# Design review: a minibinder against a sigma factor

Target, a sigma factor or one domain of it: MSNIESLEKFLKDYSCIDCKIRNLELEIEEFESTLITGVDTSREAISKTYKISSTVEDSTIRKEKLEKELNHLRFMKKKMDNVQSCLNEKEKTLLNIFMGISCNSGAAIKYNVTEQTICTWKRKLLIKISNLVYFKESLKIS

Starting minibinder, 70 residues: SDEDDLIAFLAFLYHFQGYEYESPRDLARSFFANPDDRELFEDVLEDMSDEEIEELIDEFIDFIEELENN

Structure prediction before any mutation:
Amino acid sequence: MSNIESLEKFLKDYSCIDCKIRNLELEIEEFESTLITGVDTSREAISKTYKISSTVEDSTIRKEKLEKELNHLRFMKKKMDNVQSCLNEKEKTLLNIFMGISCNSGAAIKYNVTEQTICTWKRKLLIKISNLVYFKESLKIS
Amino acid sequence: SDEDDLIAFLAFLYHFQGYEYESPRDLARSFFANPDDRELFEDVLEDMSDEEIEELIDEFIDFIEELENN
Repeated sequence: MSNIESLEKFLKDYSCIDCKIRNLELEIEEFESTLITGVDTSREAISKTYKISSTVEDSTIRKEKLEKELNHLRFMKKKMDNVQSCLNEKEKTLLNIFMGISCNSGAAIKYNVTEQTICTWKRKLLIKISNLVYFKESLKIS
Repeated sequence: SDEDDLIAFLAFLYHFQGYEYESPRDLARSFFANPDDRELFEDVLEDMSDEEIEELIDEFIDFIEELENN
């Protein structure tokens, strides 16, 4: 799968990003409330095989992964919310297709073009979005 | 410039794909190895040597490091 296809898959999931953020916040809260002291999660490992090298270290690593993912989602939400304020009407329609809110065929009818033309416009929008997200001031220093 | 657009696009891919790549260099190698990814920038890339592409990758990595340090 190409990196552009992976990006398109992410944008489709972006329509649910608030829900994903909230679920991840709840996972971190649940993890913190179940930390070591009363949790039977290792019962099977203790009774069958003893492989636990460090429960606290494993817990810390898992929490750090969840926090990194949460920070990532929050960063992306903030950036994409700002991007939407900079798009014109046509570009907002194209972004809605990536998000699964509308579809290629509906846009093709609205703008009286082929669906292939809509696909071309969508890929060019990805380039514009990337330039809206990343300021190029540091790239222009030379 | 078209090279600046490509660097910004690689940064966009790297950050919006989350944890799929361990490093920005791994993303860049995957991107330049895949013709479907390169298609949008073919005009920029058709005149670049492998060495010039490696230099552009180094610039992209420097850009990511600057972003993450700020």

All structures and binding effects described here come from prediction, and none was measured.

## Variant 1: A8N

In the starting design, the first reference for comparison, Ala8 of the binder's helix 1 rested against target Asn131. The replacement was computed to be favorable, and the variant became the reference. Asn8 hydrogen-bonded to Asn131 and also reached target Tyr134. The likely gain was an amide group able to pair with a polar neighbor, which alanine's methyl cannot do.

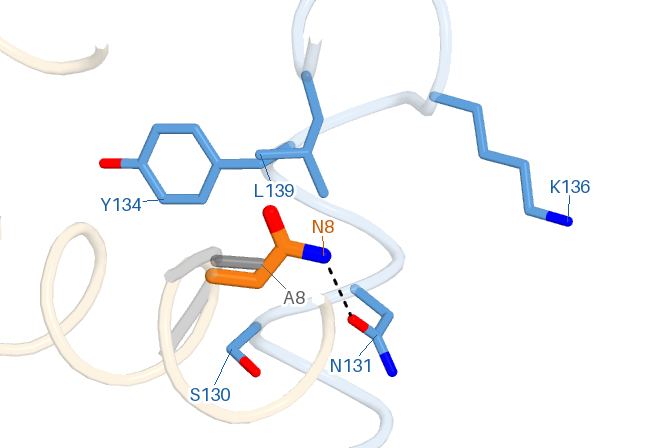
A8N with target Ser130, Asn131, Tyr134, Lys136 and Leu139, showing the old side chain in gray, the new in orange and the target's residues in blue. Each close-up shows one of several predicted models, with close polar atoms joined by dashes; the text goes by what most predictions agree on, which may be fewer bonds.

## Variant 2: D4N+H15M

Both positions lay in binder helix 1. Asp4 had no persistent partner, while His15 lay against target Tyr134, hydrogen-bonded to it and made a backbone hydrogen bond to target His72. The predicted effect was neutral, so the reference stayed. Asn4 touched target Lys136. Met15 kept the backbone bond and met target Phe75, Met76, Lys79, Val133 and Tyr134. Its wider nonpolar contact may only have offset the lost bond to Tyr134.

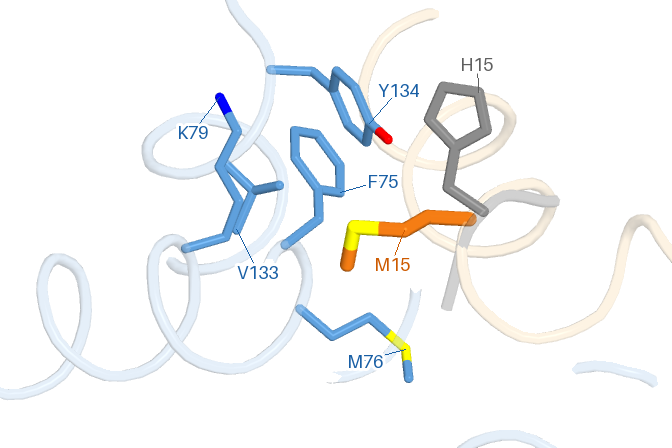
H15M with target Phe75, Met76, Lys79, Val133 and Tyr134.

## Variant 3: H15M+Q17M

The replacement of binder His15, the partner of target His72 and Tyr134, was now paired with one at Gln17, a loop residue hydrogen-bonded to the backbone of target Asn3. This variant ranked better, and both methionines were carried forward. Met15 lay against target Val133 and Tyr134, Met17 against Asn3 and Ser6, and binder Phe16 gained target Leu7. Nonpolar contact apparently outweighed the lost hydrogen bonds. Variant 2 hinted that Met17 made the difference, but neither methionine was tested alone.

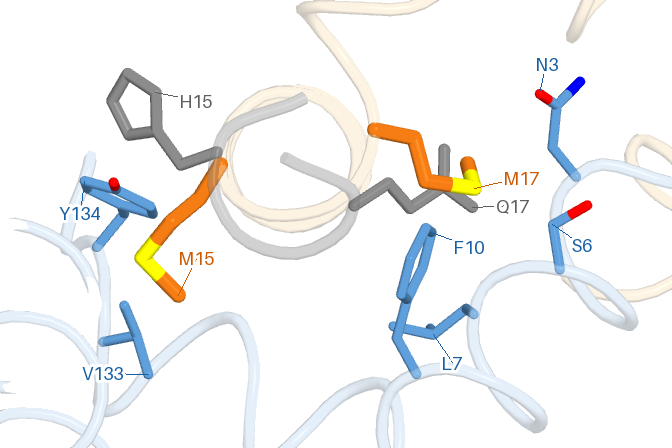
H15M+Q17M with target Asn3, Ser6, Leu7, Phe10, Val133 and Tyr134.

## Variant 4: F9L+E42A

Phe9, in binder helix 1, sat among target Ile4, Leu7, Leu126 and Ser130, whereas Glu42 in helix 3 had no lasting contact. The pair was predicted to weaken binding greatly and was dropped. Leu9 retained only Ser130, and Ala42 found no partner. Leucine was probably too small to span this hydrophobic site, although a contribution from E42A could not be excluded.

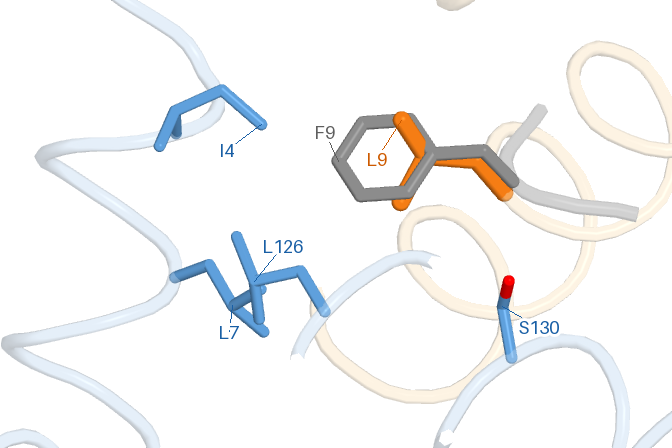
F9L with target Ile4, Leu7, Leu126 and Ser130.

## Variant 5: D5E

Asp5, in binder helix 1, touched target Ile127 and hydrogen-bonded to Asn131. Lengthening it by a methylene was computed to be strongly unfavorable, and the reference stood. The variant could not be placed reliably on the target, leaving no new contacts to inspect. The bond to Asn131 may have depended on aspartate's short reach, but that hardly explained so large an effect.

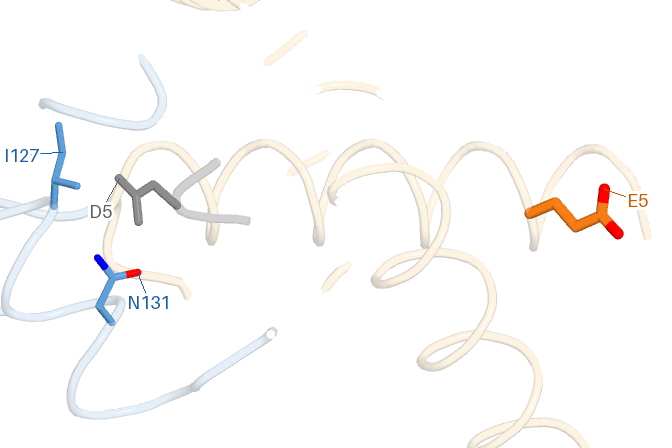
D5E, superimposed on the reference's pose, with target Ile127 and Asn131.

## Variant 6: N8W+F9I

Binder Asn8 bonded to target Asn131 and touched Tyr134, and its neighbor Phe9 occupied the site between target Ile4, Leu7, Leu126 and Ser130. The variant ranked far worse and was discarded. No dependable binding geometry emerged. Tryptophan put a bulky ring where a small amide had fitted, and isoleucine lacked phenylalanine's reach, so either could have been responsible.

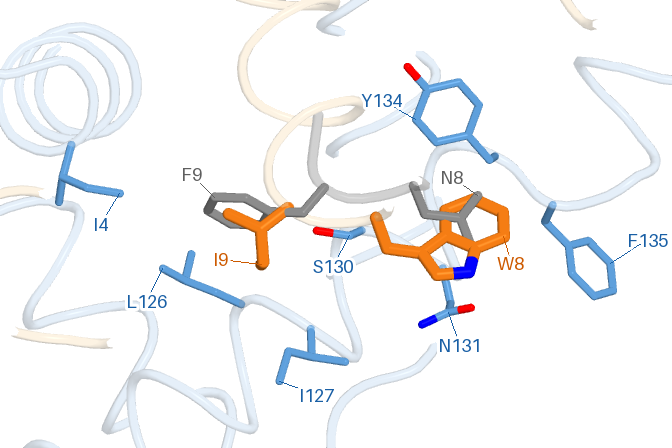
N8W+F9I with target Ile4, Leu126, Ile127, Ser130, Asn131, Tyr134 and Phe135.

## Variant 7: F9D

Here binder Phe9, with its contacts to target Ile4, Leu7, Leu126 and Ser130, was replaced alone. The predicted effect was strongly negative, so phenylalanine stayed. The arrangement of the complex became uncertain. Aspartate presumably left the site underfilled while putting a charge among nonpolar side chains, where shedding water is costly.

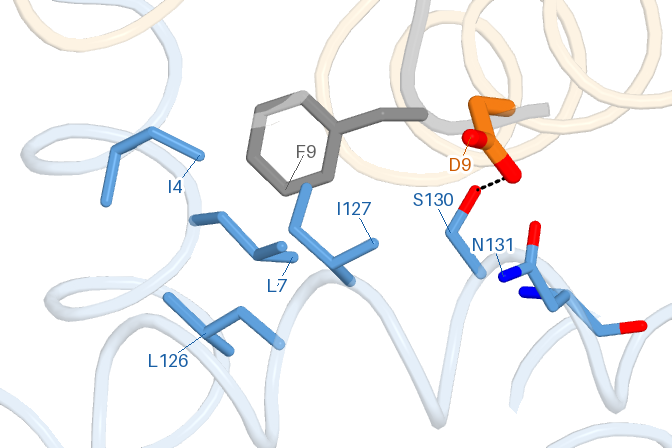
F9D with target Ile4, Leu7, Leu126, Ile127, Ser130 and Asn131.

## Variant 8: Y19F+F63Y

The binder's loop residue Tyr19 only grazed target Phe10, and Phe63 in helix 4 leaned on target Tyr134 and Lys136. Removing a hydroxyl from one ring and adding one to the other was computed to be highly unfavorable, and neither replacement was kept. The prediction gave no trustworthy complex. The earlier contacts did not explain why such modest changes cost so much.

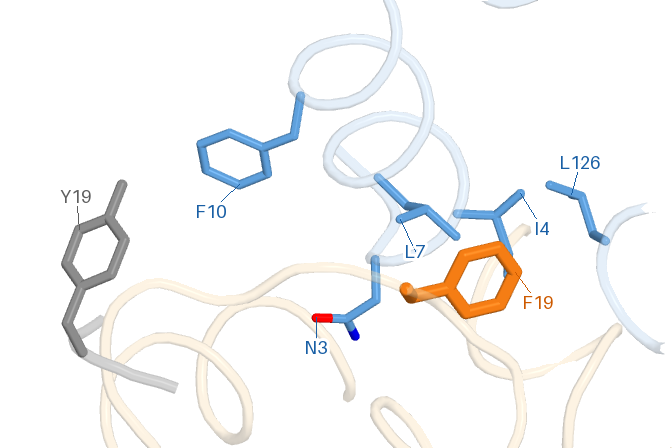
Y19F, overlaid on the reference's pose, with target Asn3, Ile4, Leu7, Phe10 and Leu126.

## Variant 9: D5Q+L13I

In binder helix 1, Asp5 engaged target Ile127 and Asn131, and Leu13 lay against target Asn3 and Leu7. Binding was predicted to weaken sharply, leaving the reference in place. The binder's position was unresolved. Glutamine lengthened residue 5 and removed its charge, while isoleucine, branched near the backbone, suits a helix less well than leucine. Either might have mattered.

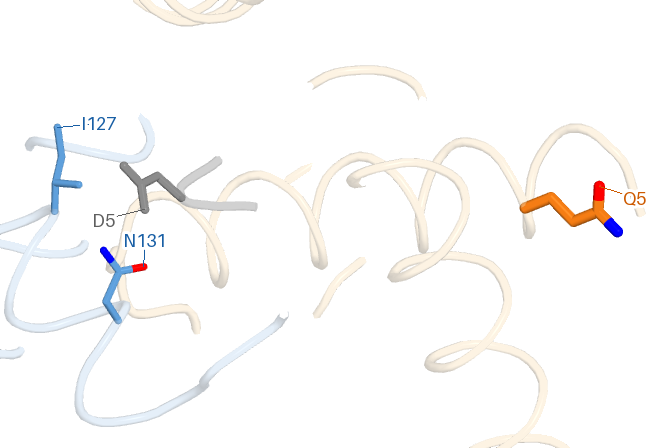
D5Q, superimposed on the reference's pose, with target Ile127 and Asn131.

## Variant 10: I7Q+M17G

Ile7, in binder helix 1, had no consistent target contact, while Met17 in the loop touched target Asn3 and Ser6. This combination ranked much worse and was set aside. Neither new residue held a contact, and binder Phe16 and Asp37 lost target Leu7 and Ile4, respectively. Glycine probably cost both side-chain packing and loop rigidity, though I7Q may have contributed.

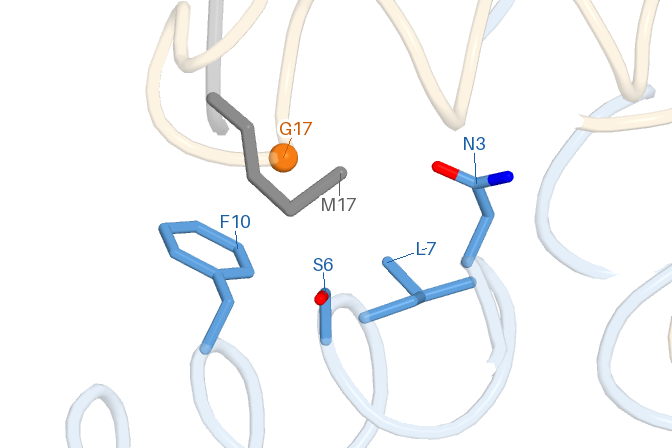
M17G with target Asn3, Ser6, Leu7 and Phe10.

## Variant 11: M15I+D37N

Binder Met15 contacted target Val133 and Tyr134. Asp37, in helix 3, sat against target Ser2, Asn3 and Ile4, hydrogen-bonding to the Asn3 side chain and the backbone of Asn3 and Ile4. The predicted effect was large and negative, so the reference was retained. No reliable complex was obtained. A carboxylate suits the free backbone NH groups at the start of a helix, and asparagine may have capped them less well. The stiffer Ile15 was another possible cause.

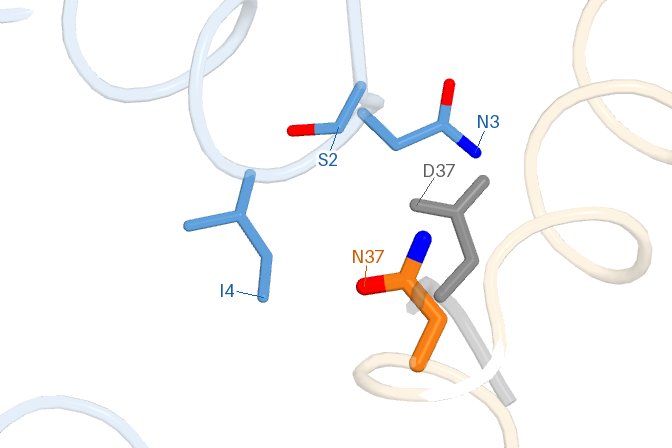
D37N with target Ser2, Asn3 and Ile4.

## Variant 12: E42Y+L67I

Glu42 in binder helix 3 lacked a regular partner, and Leu67 in helix 4 touched target Tyr134. Together the replacements were computed to be very unfavorable and were not adopted. The docking was too uncertain to read. A disturbance of the binder's own helices was conceivable, but the known contacts offered little explanation.

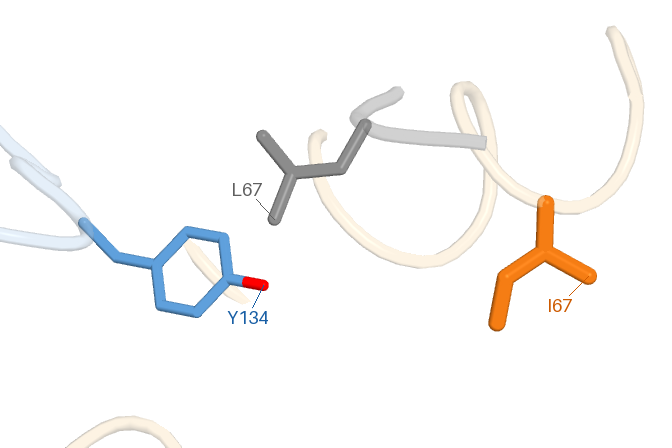
L67I, overlaid on the reference's pose, with target Tyr134.

## Variant 13: F9Y+F16M

Both rings belonged to binder helix 1: Phe9 met target Ile4, Leu7, Leu126 and Ser130, and Phe16 met Leu7, Phe10, Met76 and Met80. The variant ranked worse, and both phenylalanines stayed. Tyr9 kept only Leu126 and Ser130, while Met16 reached target Leu11 but lost Phe10 and Met80. The hydroxyl may have fitted poorly in a nonpolar site, and methionine may have covered its patch less fully than a ring.

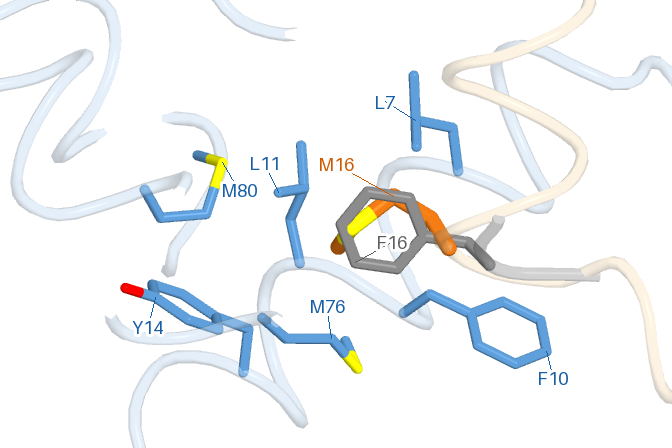
F16M with target Leu7, Phe10, Leu11, Tyr14, Met76 and Met80.

## Variant 14: G18P+L40Y

Gly18, in the binder's loop, made no stable contact, and Leu40 in helix 3 touched target Ile4 and Arg123. The pair was predicted to strengthen binding and gave the new reference. Pro18 rested against target His72. Tyr40 kept leucine's partners, added target Leu126 and made a backbone hydrogen bond to Arg123. Binder Phe16 also traded target Leu7 for Val133 and Tyr134. A stiffer loop and broader aromatic contact were both plausible reasons, and their shares could not be separated.

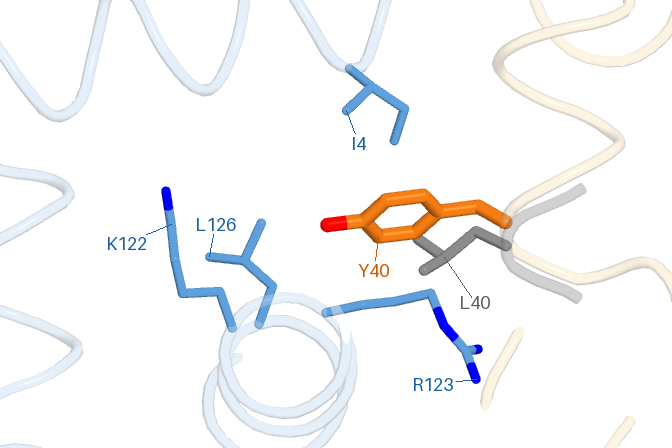
L40Y with target Ile4, Lys122, Arg123 and Leu126.

## Variant 15: D5E+L13M

In the updated reference, binder Asp5 still touched target Ile127 and bonded to Asn131, while Leu13 contacted only target Leu7. The variant ranked about the same and was not carried forward. Glu5 touched Asn131 but lost the hydrogen bond and Ile127, whereas Met13 spread across target Asn3, Ile4 and Leu7. Methionine may have compensated for glutamate, though the changed reference could also explain the contrast with variant 5.

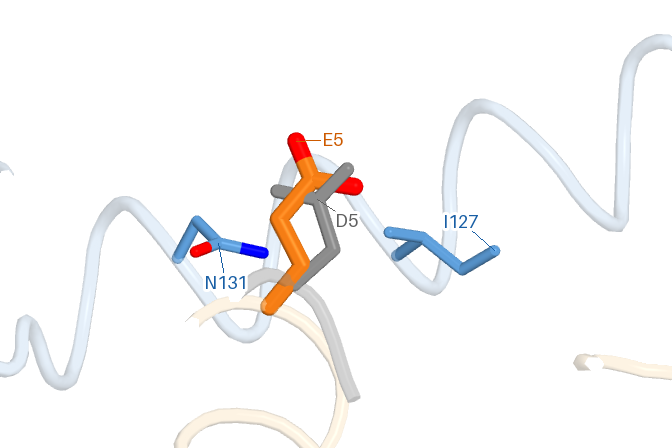
D5E with target Ile127 and Asn131.

## Variant 16: F12H+S30A

Phe12, in binder helix 1, nestled among target Leu7, Ile129, Ser130 and Val133, and Ser30 in helix 2 hydrogen-bonded to target Asn3. The computed effect was heavily unfavorable, so the reference held. His12 bonded to Ser130 and touched Leu7 and Tyr134, but lost Ile129 and Val133. Ala30 merely brushed Asn3. The new hydrogen bond apparently could not repay the loss of hydrophobic packing and the serine's bond.

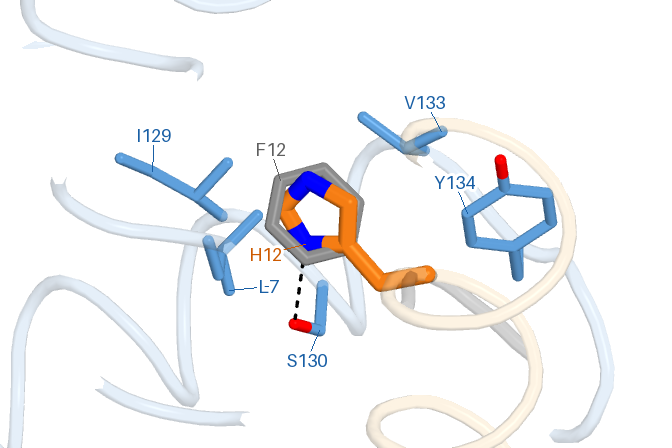
F12H with target Leu7, Ile129, Ser130, Val133 and Tyr134.

## Variant 17: Y40W

Binder Tyr40 lay against target Ile4, Arg123 and Leu126, with a backbone hydrogen bond to Arg123. Tryptophan was predicted to weaken binding severely and was rejected. The model settled on no convincing placement. Since the site had accepted both leucine and tyrosine, the wider indole ring probably exceeded the available room.

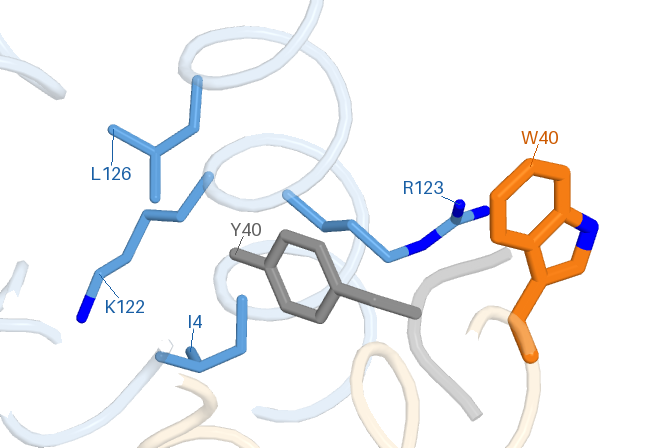
Y40W, superimposed on the reference's pose, with target Ile4, Lys122, Arg123 and Leu126.

## Variant 18: D2E+D5E

In binder helix 1, Asp2 had no sustained contact, while Asp5 engaged target Ile127 and Asn131. The predicted effect was negative, and the reference was unchanged. Glu2 found no partner, and Glu5 again lost Ile127 and the hydrogen bond to Asn131. Binder Phe9 also lost target Leu7, and Phe16 lost Phe10 and Val133. The longer residue 5 may have shifted the helix, although D2E could have played a part.

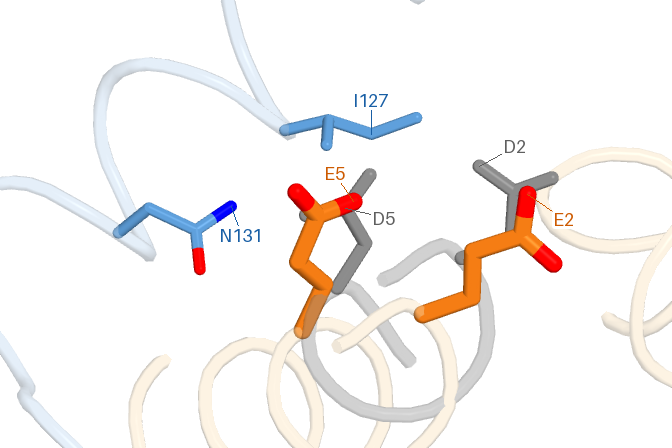
D2E+D5E with target Ile127 and Asn131.

## The final design and what the target wants

The best design overall was variant 14, carrying A8N+H15M+Q17M+G18P+L40Y. It ranked far better than the start, and its interface was predicted with confidence.

Final sequence: SDEDDLINFLAFLYMFMPYEYESPRDLARSFFANPDDREYFEDVLEDMSDEEIEELIDEFIDFIEELENN

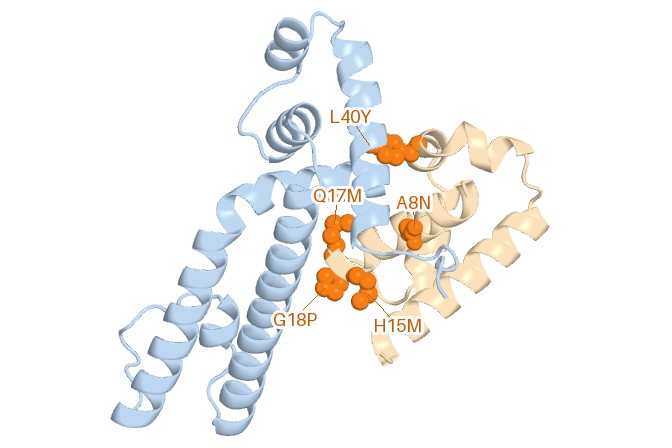
The final complex, with the target in pale blue, the binder in pale orange and side chains that differ from the start as orange spheres.

The predictions favored a hydrophobic face on binder helix 1, built on phenylalanines at 9, 12 and 16. Phe9 filled the site at target Ile4, Leu7 and Leu126, Phe12 reached Leu7, Ile129 and Val133, and Phe16 covered Phe10, Met76 and Met80. Every variant that altered one of these rings ranked worse, although only F9D did so in isolation.

Around that face, the models preferred short polar side chains: binder Asp5 and Asn8 for target Asn131, and Ser30 and Asp37 for target Asn3 and the nearby backbone. They also favored methionines at binder 15 and 17, against target Tyr134 and the Ser6, Leu7 and Phe10 patch respectively, along with Pro18 against target His72 and Tyr40 beside target Arg123 and Leu126. These last four arrived in pairs, so their individual value remained uncertain.

The clearest things to avoid, by prediction, were aspartate at binder position 9 and tryptophan at 40. Longer side chains at 5 at best broke even, and glycine at 17 and asparagine at 37 appeared only in variants that ranked far worse.